Student: The target is a ribosomal protein eL8/eL30/eS12/Gadd45 domain-containing protein from Delphacidae.

Its sequence is: MKVNRENRRIGKDVANLLHEAMKEKRLTCGLTAAVRQLELDPYKVAFCVLPQLTDGDRANHIHTVLLQAFCYERNIAIIQVENIEGLRYHTRAADCSCVVVLHPWEKGRDMCLEDHLLRRIHDFTSILQAQPIFKLPMK

The starting minibinder is: DITEALFRLAIRALRRFFRRQGIDAQEFFDLLREALSDSDDEEEYFEAFIEAYRENFGSDFGDIRRAYIYAQVYRVYITSIDA

Predicted structure:
């Protein structure tokens, strides 16, 4: 499997899913809002998207580590992306320090886009044996 | 404060994980504290966490990513109680 091609394909799928979730009002953006959502009802959360932090952003690094610990224990997937500007572009939110994606409102559909995406990421992560970081397209 | 809220959530998750494994979290934290230097090095805390776990319970932690995350949660915890 070509690693760079699959990374780009997954990045595009994440971007499309963020756009659809934004249209359906299933996004919670910003770290404070994300924490509140996770405290109140973690079972509504399909996954979280986190931007890769630059060196020297120690406060956000600590918050990210703590958030990951909570999500891990609740089986909430975390998708890391390298470009915060891509998050802003696809969510239309000013604060994209953390983006929470809620499950689709409708029940009884076939495997949803969220489940398919997380399965692909899980398989890709297994091949890499490392946490992948995806690039969101800007178009 | 957002940091305190996240910390409480993470520590609760860590204690729950140990309780499910039948592990006394306080005994593990004491072992880990004895094994650590006073370094702020994430890798040193991670290695100390893995070693303390193996020595105390005779098995590998298993999930390397979870081990790394929990080592960092412990590092933050120690910093908060020393303040």
């Amino acid at each position: 499997m070509k690693v760079n091609r699959e990374n780009r394909r997954i990045g595009k799928d994440v971007a499309n899913l963020l756009h659809e979730a934004m249209k359906e009002k299933r996004l919670t953006c910003g770290l404070t809002a994300a924490v509140r959502q996770l405290e109140l009802d973690p079972y509504k959360v399909a996954f979280c998207v986190l931007p890769q932090l630059t060196d020297g952003d120690r406060a956000n690094h600590i918050h990210t580590v703590l958030l990951q610990a909570f999500c891990y224990e609740r089986n909430i997937a975390i998708i890391q992306v390298e470009n915060i500007e891509g998050l802003r572009y696809h969510t239309r939110a000013a604060d994209c320090s953390c983006v929470v994606v809620l499950h689709p409102w409708e029940k009884g559909r076939d495997m949803c886009l969220e489940d398919h995406l997380l399965r692909r990421i899980h398989d890709f992560t297994s091949i890499l044996q490392a946490q992948p970081i995806f690039k969101l397209p800007m178009k | 404060d957002i940091t305190e809220a996240l910390f409480r959530l993470a520590i609760r998750a860590l204690r729950r994980f140990f309780r499910r494994q039948g592990i006394d979290a306080q005994e593990f934290f004491d072992l880990l504290r004895e094994a650590l230097s006073d370094s702020d090095d994430e890798e040193e805390y991670f290695e100390a966490f893995i070693e303390a776990y193996r020595e105390n319970f005779g098995s590998d932690f298993g999930d390397i990513r979870r081990a790394y995350i929990y080592a960092q949660v412990y590092r933050v915890y120690i910093t908060s109680i020393d303040a």

Every structure and outcome here comes from computing and comparing models of the complex, not from measurement. What do the binder mutations Phe49→Ala and Val73→Ala do?

Tutor: The variant ranks far better and becomes the reference, the design that later mutations build on. In binder helix 4, Val73 rests against the target's Leu66, whereas alanine only grazes it and its neighbours. Position 49, in helix 3, has no stable target contact either way. Binder Arg12 gains a salt bridge to target Glu39, while Arg20 loses one to target Glu73. Less bulk may let the helices settle differently, but neither mutation can be credited alone.

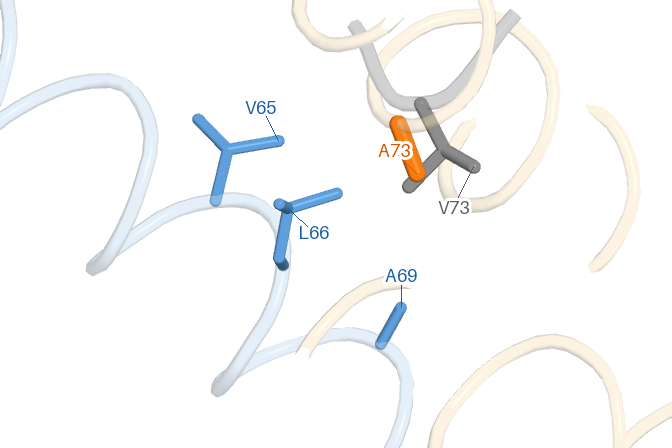
Val73→Ala beside target Val65, Leu66 and Ala69, with the old side chain gray, the new one orange and target residues blue. Here and below, any dashes link polar atoms that lie close in one sampled model; the description keeps to bonds found in a majority of the models.

Student: What about Leu6→Val with Ala13→Gln, in helix 1?

Tutor: That ranks far worse. Leu6 fills a largely hydrophobic patch of target Leu31, Val35, His63, Leu66 and Leu67, and the shorter valine reaches only Leu66 and Leu67. Gln13 adds a hydrogen bond to target Arg74, apparently without compensating.

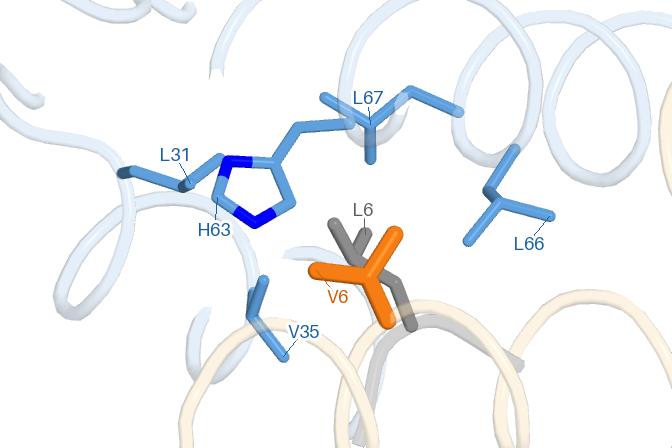
Leu6→Val among target Leu31, Val35, His63, Leu66 and Leu67.

Student: And Arg65→Trp, in helix 4?

Tutor: It is predicted to be very harmful. Arginine lies against target Tyr72, which tryptophan hardly reaches. A rigid ring may fit here less well than a flexible chain.

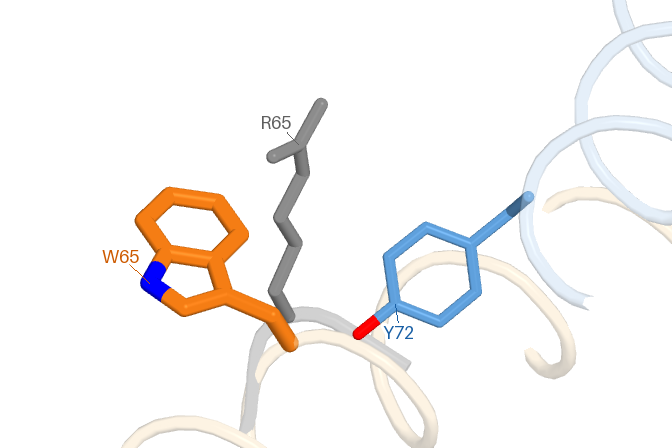
Arg65→Trp beside target Tyr72.

Student: How do Gln72→Trp and Ala73→Leu fare?

Tutor: They rank far lower. In the reference, Gln72 leans on target Val65 with little Ala73 alongside, but the variant cannot be placed reliably. Added bulk may crowd the target helix.

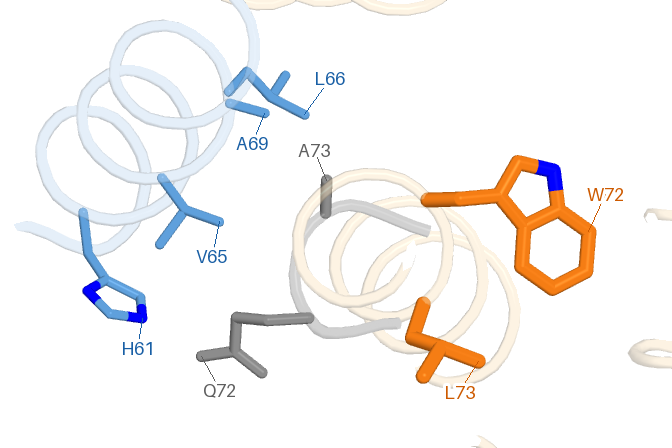
Gln72→Trp and Ala73→Leu overlaid on the reference pose, near target His61, Val65, Leu66 and Ala69.

Student: What happens with Ala13→Val and Leu14→Phe?

Tutor: The pair ranks much worse. Ala13 nestles against target Phe70 and Glu73, and Leu14 skims that glutamate. The variant's position is uncertain, so crowding is only a guess.

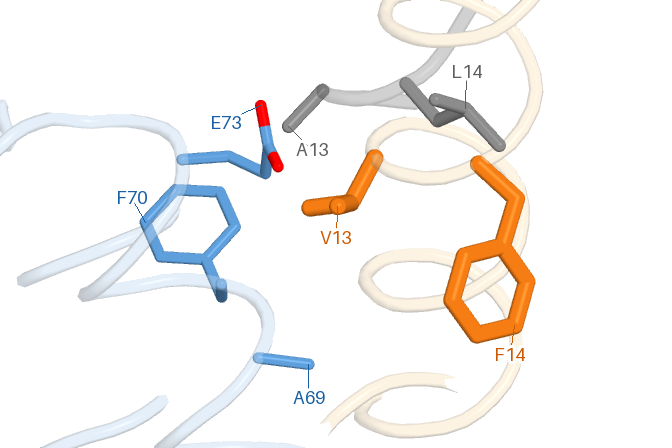
Ala13→Val and Leu14→Phe near target Ala69, Phe70 and Glu73.

Student: And Arg12→Trp with Phe17→Gln?

Tutor: This variant ranks far lower. Position 12 trades its salt bridge with target Glu39 for packing against target Arg74, while position 17 brushes target Glu73 either way. The lost charge pair is the likelier cause.

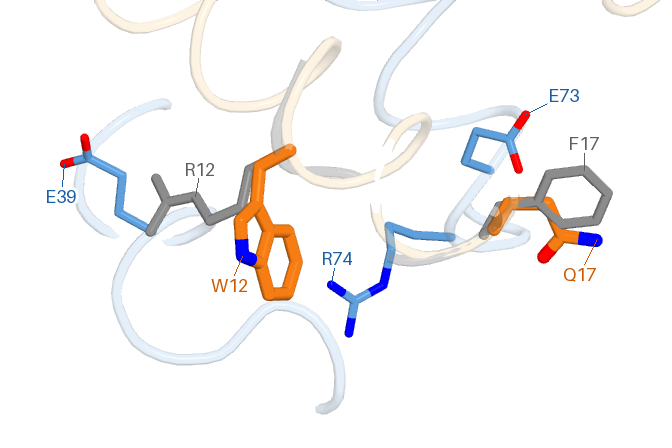
Arg12→Trp and Phe17→Gln near target Glu39, Glu73 and Arg74.

Student: What of Phe7→Leu and Leu14→Lys?

Tutor: Together they are predicted to be very harmful. Phe7 covers target Leu66 in the reference, and no dependable arrangement emerges for the variant. Losing the ring could thin that hydrophobic contact, or lysine could unsettle the binder's fold.

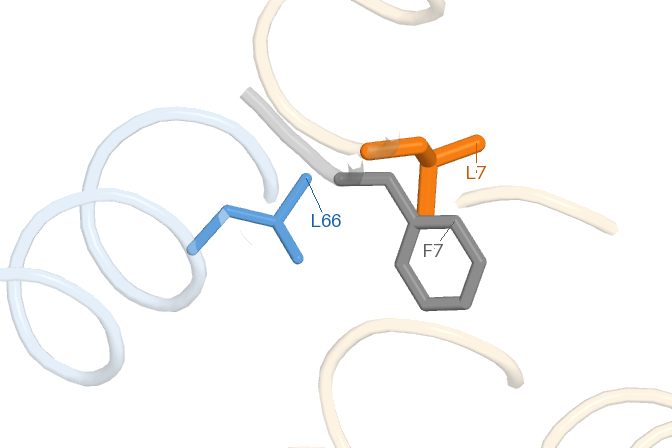
Phe7→Leu beside target Leu66.

Student: How about Ala13→Met with Arg65→Tyr?

Tutor: It ranks far worse. Ala13 sits against target Phe70 and Glu73, and Arg65 against target Tyr72, but their replacements cannot be located with confidence. Methionine may need more room than the site offers, or the arginine may be missed.

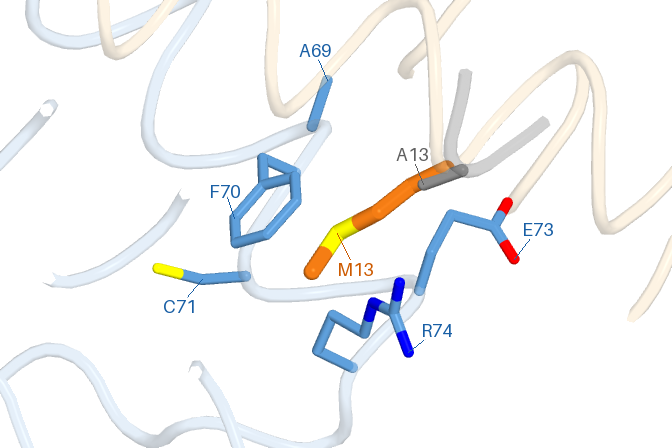
Ala13→Met overlaid on the reference pose, near target Ala69, Phe70, Glu73 and Arg74.

Student: What does Asn56→Leu do?

Tutor: It ranks higher and becomes the reference. Neither residue, in helix 3, keeps contact with the target, so contacts do not explain the gain. Leucine favors helices more than asparagine does and may steady the binder.

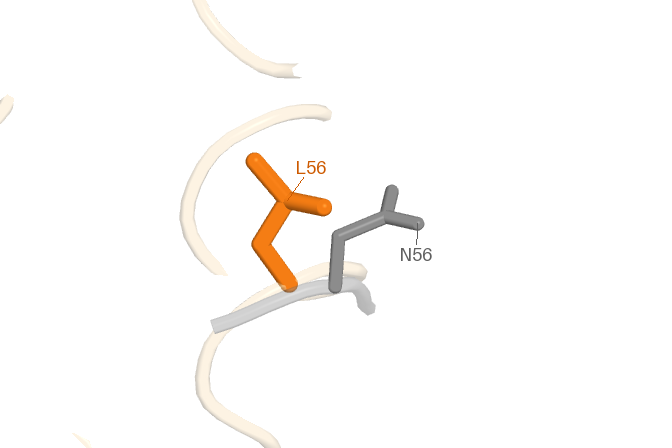
Asn56→Leu, with no target residue close enough to draw.

Student: And Leu6→Met with Arg65→Phe?

Tutor: They rank much lower. They alter both the leucine in the hydrophobic patch and the arginine on target Tyr72. The modelled complex is too uncertain to show which matters more.

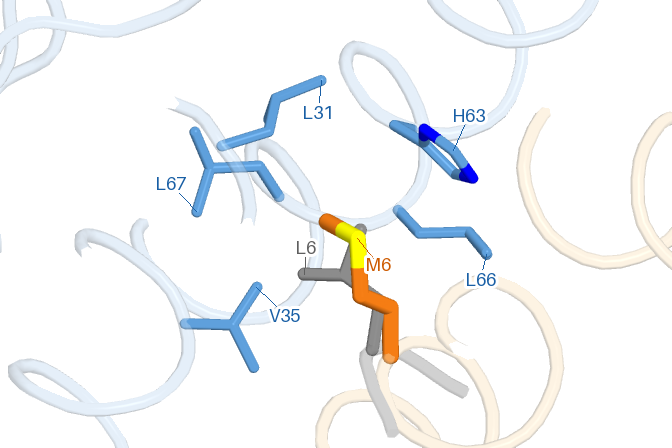
Leu6→Met among target Leu31, Val35, His63, Leu66 and Leu67.

Student: What comes of Thr3→His and Gln72→Val?

Tutor: The combination is predicted to be very harmful. Thr3 hydrogen-bonds to target His63, and Gln72 meets target Val65. Histidine may not reproduce that bond, and valine suits helices less well, but the variant has no reliable placement to check.

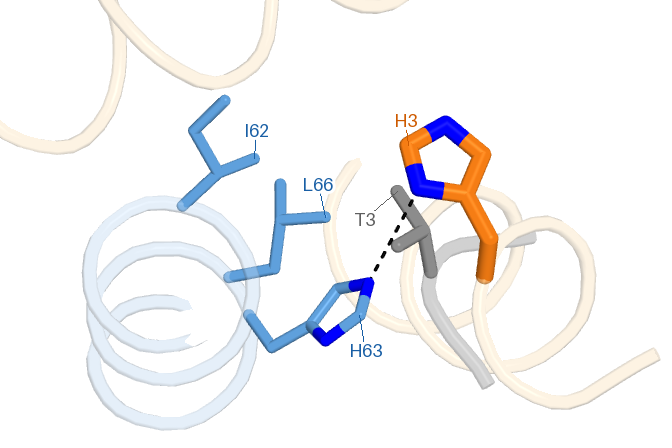
Thr3→His near target Ile62, His63 and Leu66.

Student: How do Phe17→Glu and Val76→Ala compare?

Tutor: They rank worse. Phe17 lies against target Glu73 in this reference, so glutamate brings like charges together, which probably repel. In helix 4, Ala76 keeps target Ile62 but lets go of Val65 and Leu66. Either change could contribute.

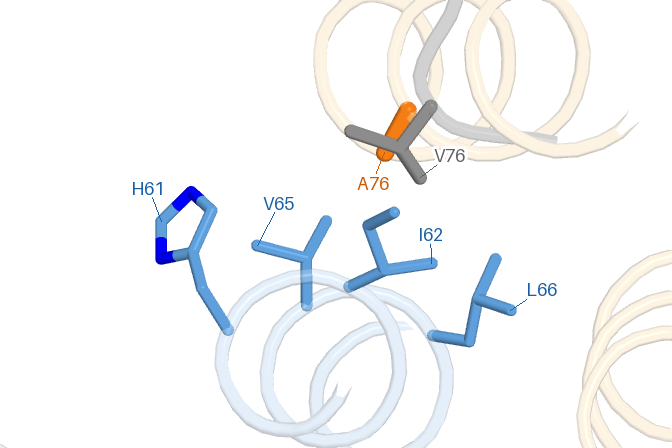
Val76→Ala near target His61, Ile62, Val65 and Leu66.

Student: And Arg16→Phe with Gln72→Met?

Tutor: That variant ranks far lower. Phe16 removes a positive charge near target Arg74 but finds no lasting contact, and Met72 touches target Val65 as glutamine does. Binder Val76 loses target Leu66, which hardly explains so large a drop.

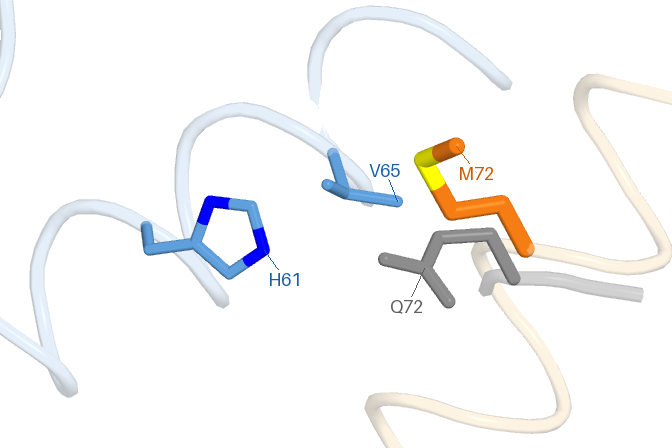
Gln72→Met beside target His61 and Val65.

Student: What about Arg12→Leu and Ala73→Pro?

Tutor: These rank far worse. Both original residues touch the target only lightly in this reference, and the variant's docking is unresolved. Proline breaks a helix's backbone hydrogen bonding, so it may distort helix 4.

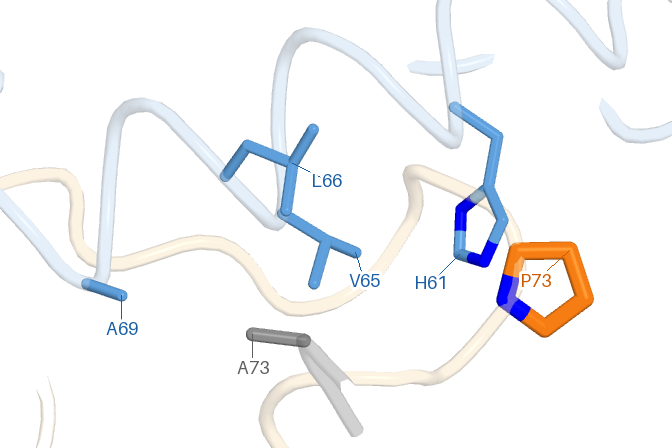
Ala73→Pro overlaid on the reference pose, near target His61, Val65, Leu66 and Ala69.

Student: What does Asp63→Tyr do?

Tutor: On its own, it is predicted to be very harmful. Asp63, in a binder loop, hydrogen-bonds to target Tyr72, whereas tyrosine makes no persistent contact. That bond probably anchors this edge of the interface.

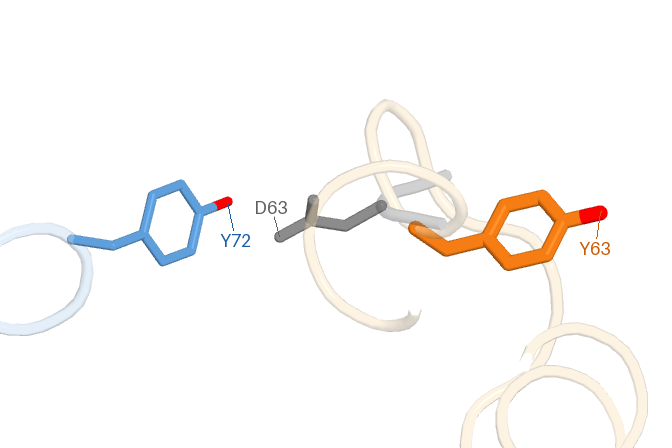
Asp63→Tyr beside target Tyr72.

Student: And Ala5→Arg with Tyr70→Phe?

Tutor: The pair ranks better and is carried forward as the reference. Ala5 merely grazes target Val35, while arginine lies along it and forms a salt bridge with target Glu39. The binder's Phe70 keeps the ring's packing against target Ala69 and Glu73. The new charge pair is a plausible reason, though no variant isolates it.

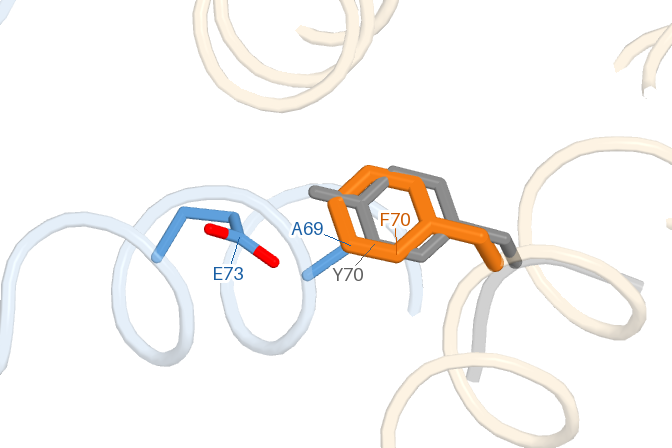
Tyr70→Phe beside target Ala69 and Glu73.

Student: How do Ala10→Leu and Phe70→Lys fare?

Tutor: They rank lower. Leu10 keeps target Ala69 but loses target Phe70. Binder Lys70 exchanges ring packing for a salt bridge with target Glu73, and binder Ala13 and Arg66 stop packing against that glutamate. The bridge may not repay the lost fit.

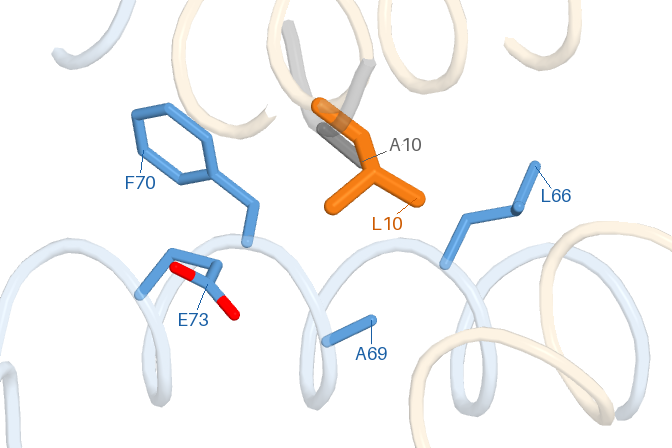
Ala10→Leu near target Leu66, Ala69, Phe70 and Glu73.

Student: What about Val76→Ala alone?

Tutor: It is predicted to be harmless, ranking about the same, and the reference keeps valine. Contact with target Ile62 and Val65 fades and binder Phe70 loses its packing, while binder Ala73 gains target Leu66. This points to Phe17→Glu as the trouble in the earlier pair, although the reference has since changed.

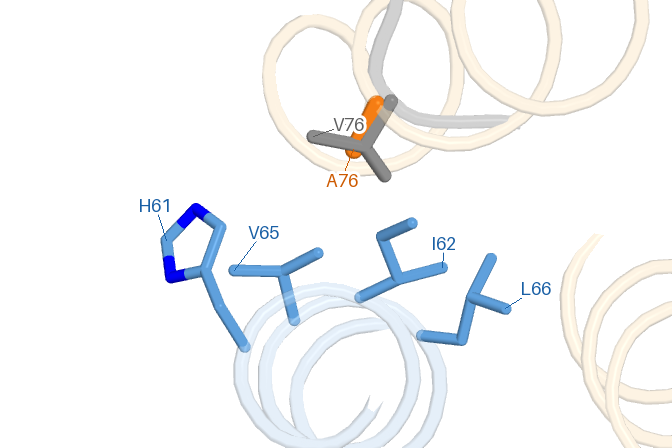
Val76→Ala beside target His61, Ile62, Val65 and Leu66.

Student: And Asp63→Phe with Phe70→Tyr?

Tutor: That ranks far worse. Tyr70 keeps the ring contacts and adds a hydrogen bond to the backbone of target Ala69, but Phe63 gives up the bond to target Tyr72. Given Asp63→Tyr, losing the aspartate is the likely cause.

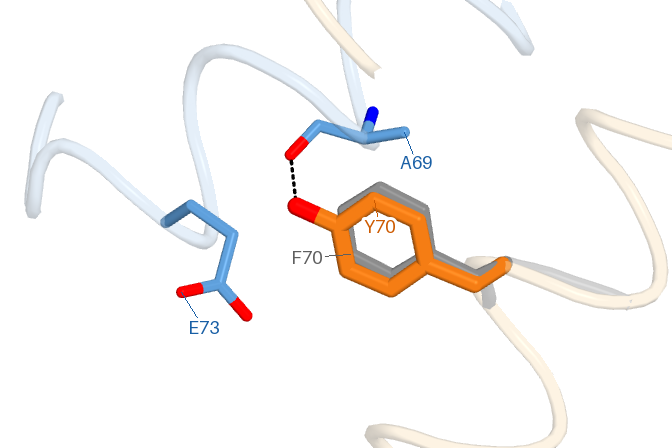
Phe70→Tyr beside target Ala69 and Glu73.

Student: Which design ranks highest overall?

Tutor: The one carrying Ala5→Arg, Phe49→Ala, Asn56→Leu, Tyr70→Phe and Val73→Ala. It ranks far better than the start, and its interface is predicted with confidence.

Its sequence is: DITERLFRLAIRALRRFFRRQGIDAQEFFDLLREALSDSDDEEEYFEAAIEAYRELFGSDFGDIRRAYIFAQAYRVYITSIDA

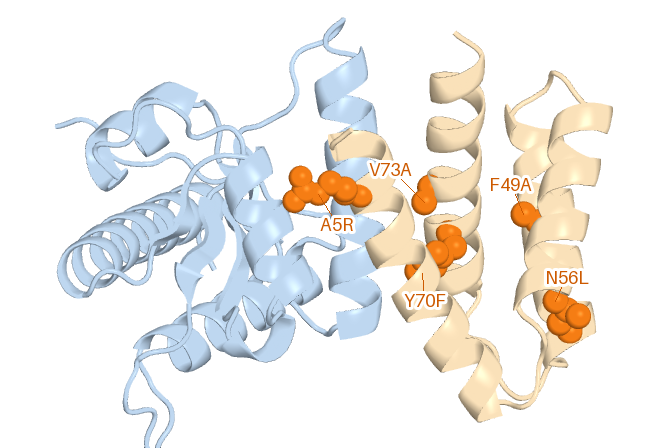
The final complex, with the target pale blue, the binder pale orange and side chains that differ from the start as orange spheres.

Student: So what does this target want from a binder?

Tutor: The predictions favor hydrophobic packing from helices 1 and 4, edged with polar contacts. On binder helix 1, Ile2, Leu6, Phe7 and Leu9 cover the target surface around Val35, Leu66, Leu67 and Phe70. Binder Thr3 offers a hydrogen bond to target His63, and Arg5 a positive charge to target Glu39.

In the loop and helix 4, they favor Asp63 bonding to target Tyr72, Arg65 and Ile69 lying against that ring, and Arg66 pairing with target Glu73. They also favor an aromatic ring at binder position 70 and Gln72 against target Val65, while position 76 tolerates valine or alanine.

They lean toward alanine at binder positions 10, 13 and 73, and away from shortening Leu6, placing an acid near target Glu73 or putting proline in helix 4, though all of that rests on paired mutations. The clearest thing to avoid, seen with single mutations, is a bulky aromatic in place of the binder's Asp63 or Arg65.